Designing a minibinder against 5-carboxymethyl-2-hydroxymuconate isomerase

This site on 5-carboxymethyl-2-hydroxymuconate isomerase from Burkholderiales poses a problem of mixed chemistry. Arginines and acidic side chains lie along its helices, beside small nonpolar residues and a loop with exposed backbone. A binder must cover this surface while compensating any polar groups it shields from water.

Target sequence: MPHIVVEYTPNLGHLPFQDMLAAVTRRLAASPEIGDEADLKARVLRAEAFRVGLADEGRGFIHVTLRILAGRSPQAKKDLSQRVLAGMREHMPSLPAALTAYLSVEVVDMDRESYGKVRLG

Starting binder, 71 residues: DPFERQDREYFATIKRLRDAFKGEIRRYALAGDPEGRQRATAAYYAAAEQAIADFEREEARLRREERRRNQ

Backbone model:
């Protein structure tokens, strides 16, 4: 049921996102909160247009949303958030000095009663 | 492929640790032993962190070997 959605600004498009998603997935799979590693679904989305504050250039961001079924404790959600942060950072290369980039993670509850899932194969 | 083998070994290790951990947590819950539950939880997190560290070390080794073969 966990969905990992990575959104990034185009000036970060050369980052090794496949390696980052694999690392995030491995760290999440080690959490007691994740029952089946195959439920972890991760994707990366490129922002078509973006702006960071009042700067015209030299700034970028990566924002990760972890969507999980509701009912976990705040401590459990913090642990999951830290695993996502660690996974995203594991393969993070050095960035150009002229680029300031921010990495953030948000954990969002999904409604249990309305969530649907079916296997297609 | 050594990277795929590494992934399979990691997931097998984590599954083994989680299965043992779930069994311990069930026993401590039935016995009403919250200190035992806390110790088992800490031990699991430590073991899982070690498995992640071992994976990262081996992955770094494999990536260095791959770079040498491609030069």
């Amino acid at each position: 049921m966990p969905h990992i959605v990575v959104e990034y600004t185009p000036n970060l498009g050369h980052l090794p996102f496949q390696d980052m998603l694999a690392a995030v997935t491995r760290r999440l799979a080690a959490s007691p909160e994740i029952g089946d590693e195959a439920d972890l679904k991760a994707r990366v989305l490129r922002a078509e247009a973006f702006r960071v504050g009042l700067a015209d250039e030299g700034r970028g961001f990566i924002h990760v949303t972890l969507r999980i079924l509701a009912g976990r404790s705040p401590q459990a959600k913090k642990d999951l958030s830290q695993r996502v942060l660690a996974g995203m950072r594991e393969h993070m290369p050095s960035l150009p000095a002229a680029l300031t980039a921010y990495l953030s993670v948000e954990v969002v509850d999904m409604d249990r009663e309305s969530y649907g899932k079916v296997r297609l194969g | 492929d050594p990277f795929e083998r590494q992934d399979r070994e990691y997931f097998a290790t984590i599954k083994r640790l989680r299965d043992a951990f779930k069994g311990e947590i069930r026993r401590y819950a039935l016995a009403g032993d919250p200190e035992g539950r806390q110790r088992a939880t800490a031990a699991y997190y430590a073991a899982a962190e070690q498995a992640i560290a071992d994976f990262e070390r081996e992955e770094a080794r494999l990536r260095r070997e791959e770079r040498r073969r491609n030069q």

All structures and binding effects described here are computed, not measured. Each round makes one change to the binder and compares it with the baseline, the best design so far.

Round 1. E59D shortens a helix 2 glutamate that forms a salt bridge with target R26, hydrogen-bonds to H91 and lies near the like-charged E90. Affinity is expected to stay about the same, so the baseline stands. D59 only grazes target H91, suggesting that the direct salt bridge is dispensable.

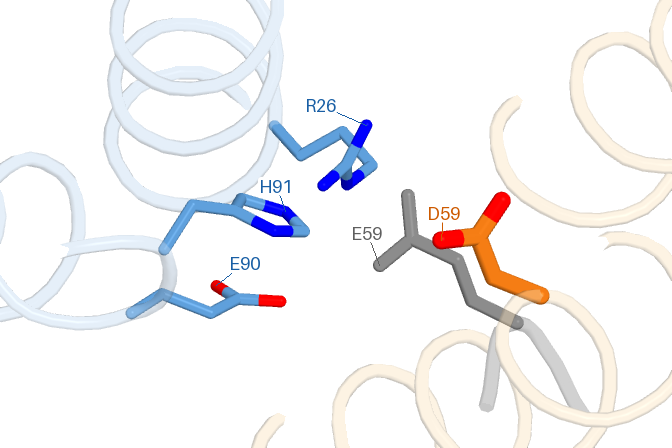
E59D with target R26, E90 and H91 in blue, the old side chain in gray and the new one in orange. Each close-up shows one of several predicted models, with close polar atoms joined by dashes; the text follows the consensus of the predictions, so the two can differ.

Round 2. I14W enlarges a helix 1 residue that rests against target A30. This is expected to reduce affinity, and I14 stays. The variant has no reliable bound pose; plausibly, an indole is too bulky where the helices approach closely.

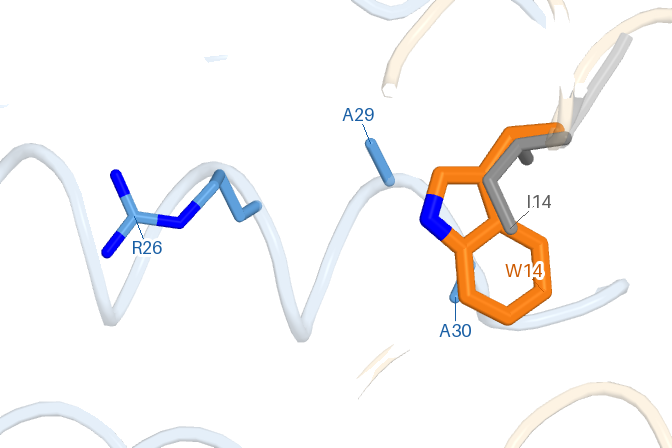
I14W, laid onto the baseline pose, with target R26, A29 and A30.

Round 3. F55Y adds a hydroxyl to a helix 2 ring lying against target R26. No real shift in affinity is expected, and the change is set aside. Y55 keeps the packing and hydrogen-bonds to R26, but binder E59 loses its bond to target H91, perhaps offsetting the gain.

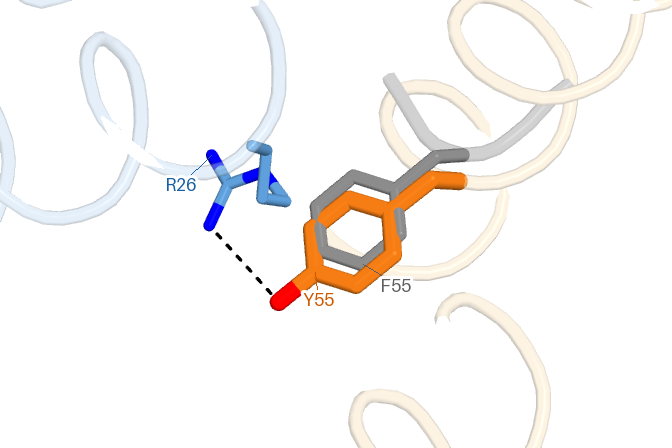
F55Y beside target R26.

Round 4. F21L replaces a helix 1 ring that contacts target P32. Expected affinity holds steady, as does the baseline. L21 has no persistent target contact, so the ring probably contributes little.

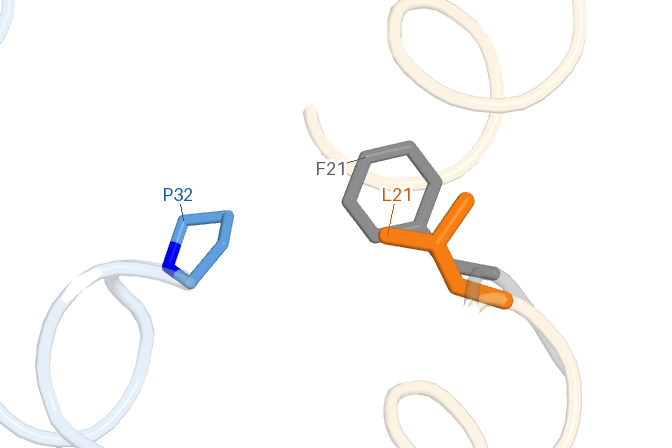
F21L beside target P32.

Round 5. E59M removes the charge from the glutamate that meets target R26 and H91, near E90. The expected effect is to reduce affinity, so E59 remains. No dependable pose emerges. Since aspartate is tolerated, negative charge near target R26 may matter more than an exact pairing.

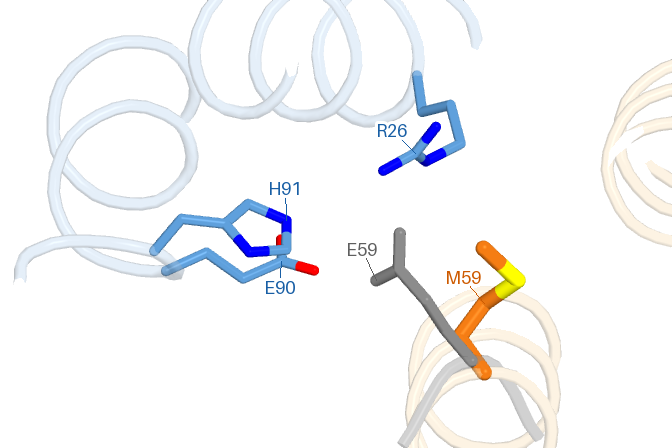
E59M with target R26, E90 and H91.

Round 6. D7E lengthens an acidic side chain on helix 1 that just brushes target R26. It is expected to enhance affinity and enters the baseline. E7 still only brushes R26 in this model, so the contacts do not explain the gain, though extra reach could bring the opposite charges closer.

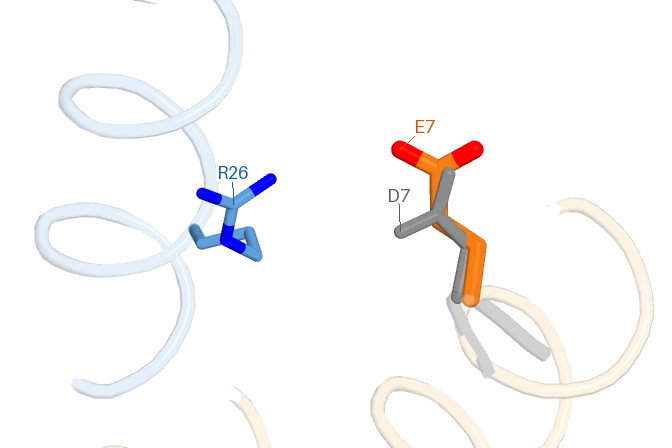
D7E beside target R26.

Round 7. Y10V replaces a helix 1 tyrosine that packs against target R26 and hydrogen-bonds to its backbone. Valine is expected to reduce affinity sharply and is dropped. The binder cannot be placed with confidence, probably because valine offers neither the ring's broad surface nor its hydroxyl.

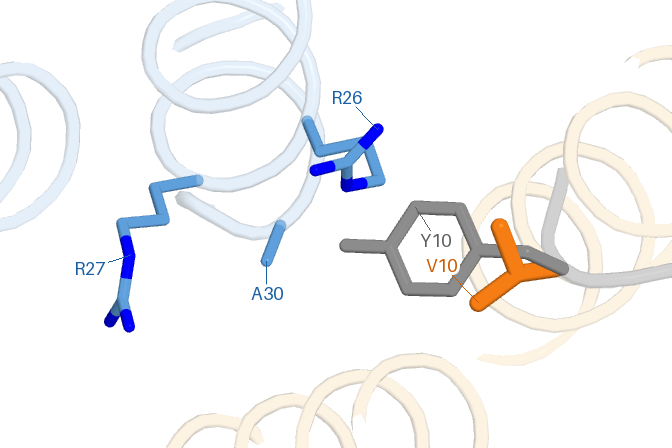
Y10V with target R26, R27 and A30.

Round 8. Y45F takes the hydroxyl off a helix 2 ring that leans on target P32. Affinity is expected to be similar, and Y45 stays. F45 retains the contact, although binder F21 loses its packing there. The hydroxyl appears unnecessary against this nonpolar proline.

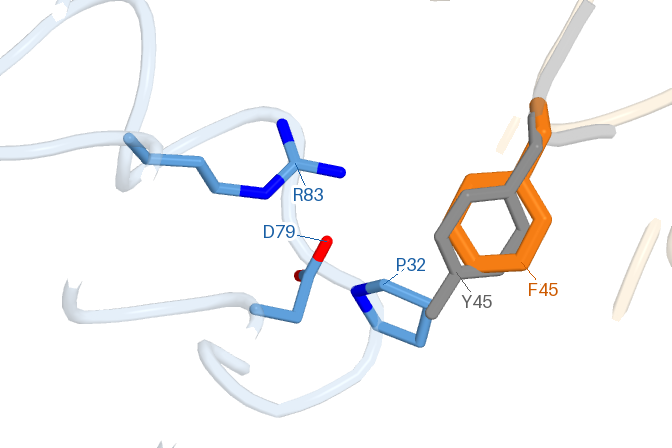
Y45F with target P32, D79 and R83.

Round 9. F55Y again alters the ring against target R26, now in a binder carrying E7. This time it is expected to reduce affinity, and F55 is retained. The pose is uncertain, so contacts cannot explain the difference from round 3. The effect may depend on the surrounding sequence.

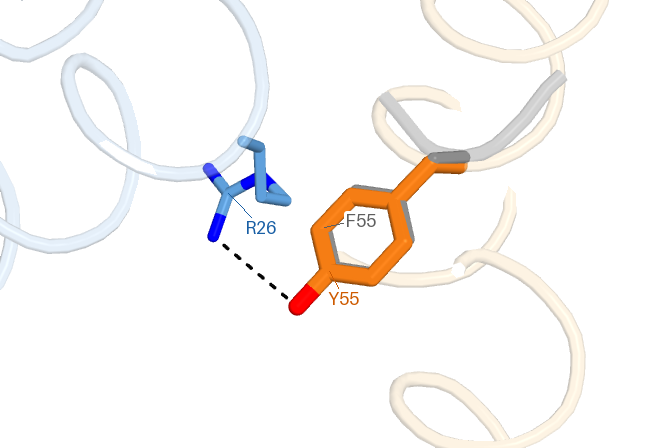
F55Y beside target R26, in the binder carrying E7.

Round 10. R18K swaps the positive group on a helix 1 residue that hydrogen-bonds to the backbone of target A29, S31 and I34. Lysine is expected to enhance affinity and joins E7 in the baseline. K18 keeps those bonds, while binder F11 gains packing against target R26. A compact ammonium group may fit among the backbone carbonyls better than arginine's broad guanidinium.

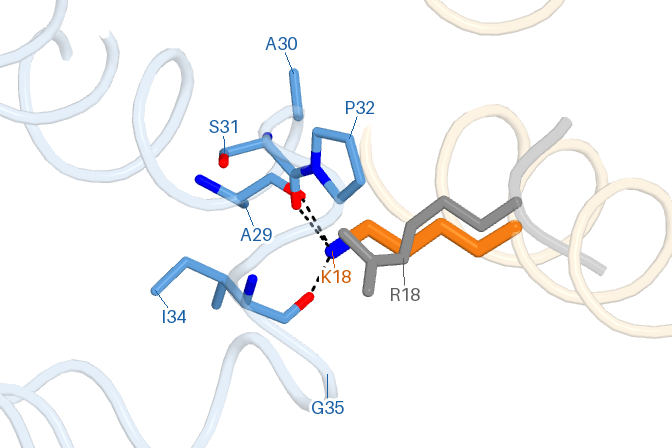
R18K with target A29, A30, S31, P32, I34 and G35.

Round 11. A53Q alters a helix 2 residue with no lasting target contact. Expected affinity is essentially unchanged, and A53 remains. Q53 does not engage the target either, which probably accounts for the indifference.

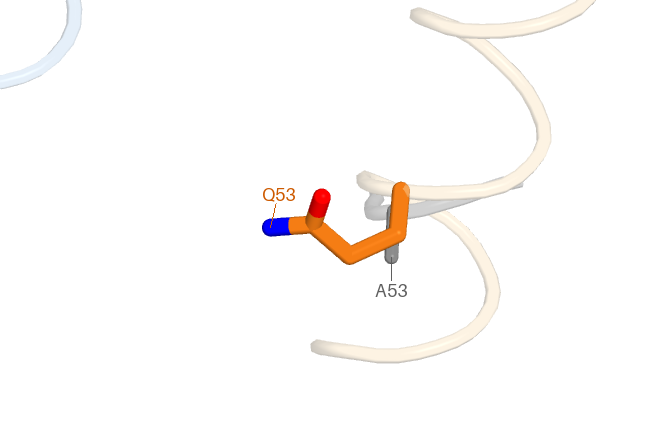
A53Q, with no target residue close enough to draw.

Round 12. F55A removes the ring that lies against target R26. Little difference in affinity is expected, so the baseline holds. A55 scarcely reaches R26 and binder F11 loses its packing there, but binder I52 and E56 now pack against it. Binder K18 also meets target A30, and E59 no longer sits close to target E90. These adjustments may compensate for the missing ring.

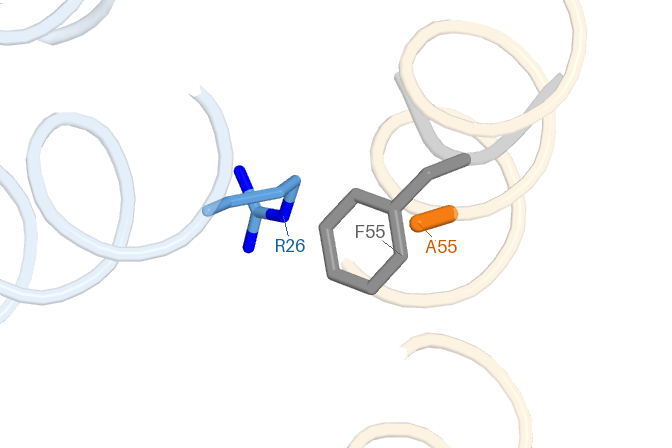
F55A beside target R26.

Round 13. Y10E puts an acid in place of the tyrosine that engages the side chain and backbone of target R26. This is expected to reduce affinity greatly, and Y10 stays. No trustworthy pose results. Together with valine, this suggests that the position needs ring packing, a hydrogen-bond donor or both, and that a charge complementary to arginine is no substitute.

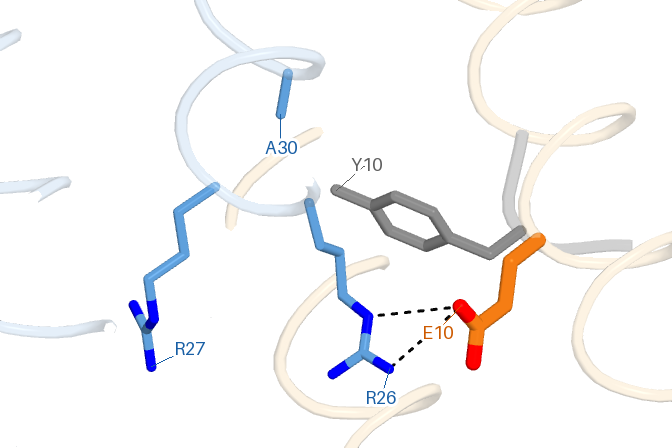
Y10E with target R26, R27 and A30.

Round 14. E56K reverses the charge of a helix 2 residue that forms a salt bridge with target R27 but also packs against the like-charged E90. The reversal is expected to enhance affinity substantially and is carried forward. K56 still packs against E90 and now has R27 as a like-charged neighbor, while binder F11 loses contact with target R26 and A29. Relieving repulsion with E90 plausibly outweighs the lost salt bridge.

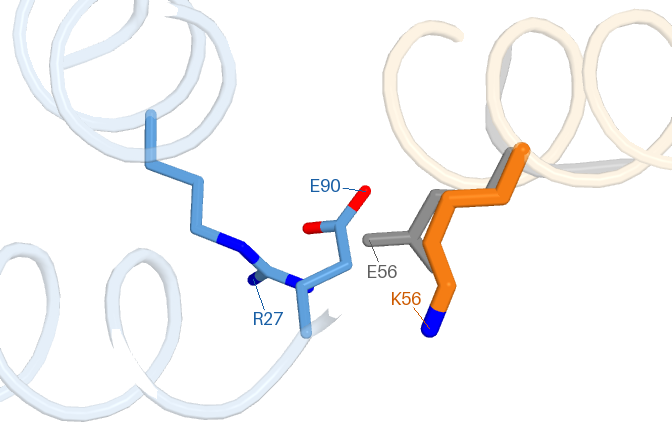
E56K with target R27 and E90.

Round 15. F21Y adds a hydroxyl to a ring that now only skims target P32. Affinity is expected to remain level, and F21 is kept. Y21 is just as peripheral, and binder F11 regains packing on target R26 and A29 without evident benefit.

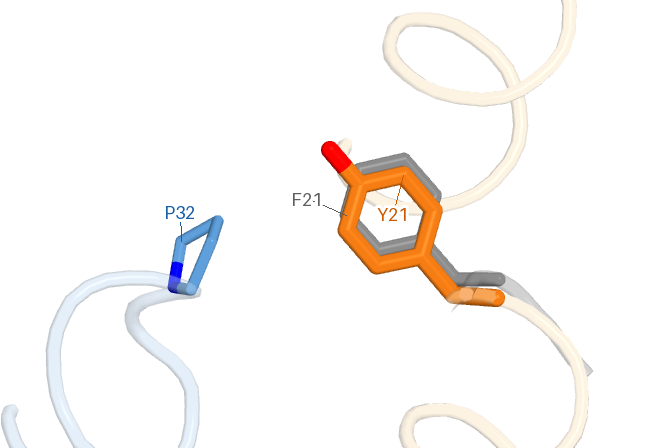
F21Y beside target P32.

Round 16. K18S shortens and neutralizes the residue bonded to the backbone of target A29, S31 and I34. Serine is expected to reduce affinity markedly, so K18 stays. The bound arrangement becomes uncertain. Serine probably lacks the reach and charge that let both lysine and arginine engage this backbone.

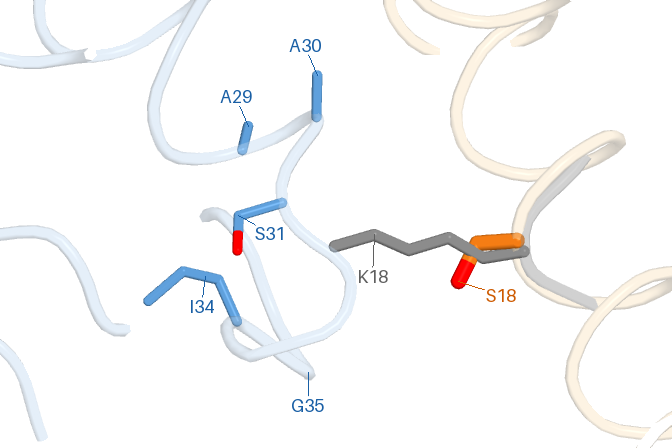
K18S, laid onto the baseline pose, with target A29, A30, S31, I34 and G35.

Round 17. K22F puts a ring on helix 1 where lysine lightly touches target G35. With comparable affinity expected, the baseline stands. F22 packs against target P32, but extra contact at this edge seems to add little.

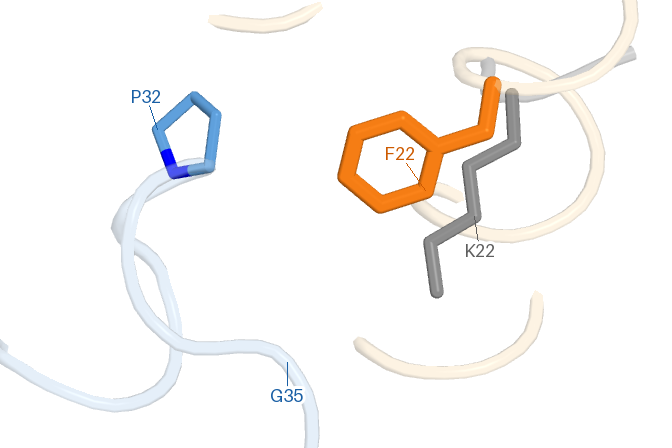
K22F with target P32 and G35.

Round 18. E4A removes an acid early in helix 1 that has no regular contact with the target. No appreciable effect on affinity is expected, and E4 is retained. A4 is likewise out of contact, so the position probably lies outside the interface.

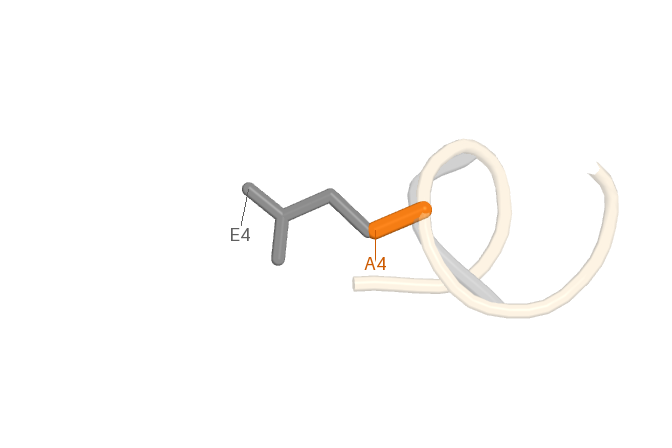
E4A, with no target residue close enough to draw.

Round 19. F55S substitutes a small polar side chain for the ring against target R26. It is expected to reduce affinity and is not adopted. S55 hardly contacts R26, while binder F11 gains packing on target T25, R26 and A29. Losing the ring is an incomplete explanation, since alanine is tolerated in an earlier baseline. Serine's weaker helix preference may contribute.

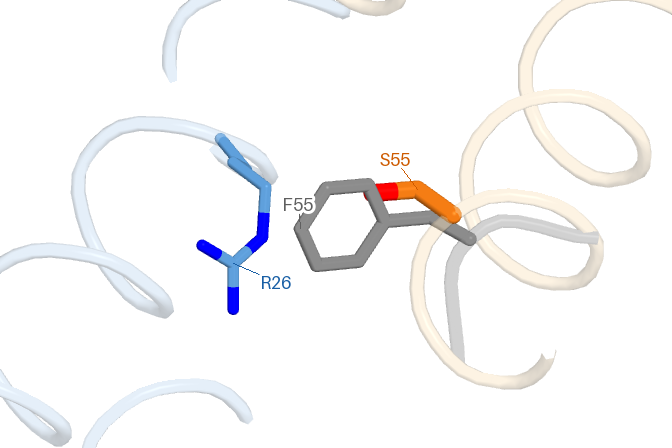
F55S beside target R26.

The best design overall combines D7E, R18K and E56K. It is expected to bind much more strongly than the starting design, and its interface is predicted with confidence.

Final sequence: DPFERQEREYFATIKRLKDAFKGEIRRYALAGDPEGRQRATAAYYAAAEQAIADFKREEARLRREERRRNQ

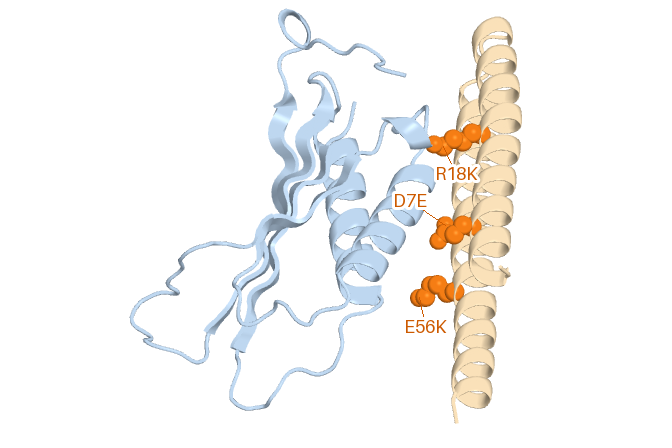
The final complex, with the target in pale blue, the binder in pale orange and side chains that differ from the start as orange spheres.

The predictions favor a binder anchored by tyrosine at position 10, against target R26, and a long positive side chain at 18, preferably lysine, bonded to the backbone of target A29, S31 and I34. They favor lysine at 56 beside target E90, and acids near target R26: glutamate at 7, which forms a salt bridge in the final model, and glutamate or aspartate at 59.

Nonpolar packing comes from binder I14 on target A30, an aromatic ring at 45 on target P32, and F55 on target R26, though alanine can serve there. Binder F11, Y44, I52 and R63 contact target E37, A30 and P32, R27, and D19, respectively, but their importance is untested. Binder positions 4, 21, 22 and 53 appear tolerant. The predictions argue against valine or glutamate at 10, tryptophan at 14, serine at 18 or 55, methionine at 59 and, less consistently, tyrosine at 55.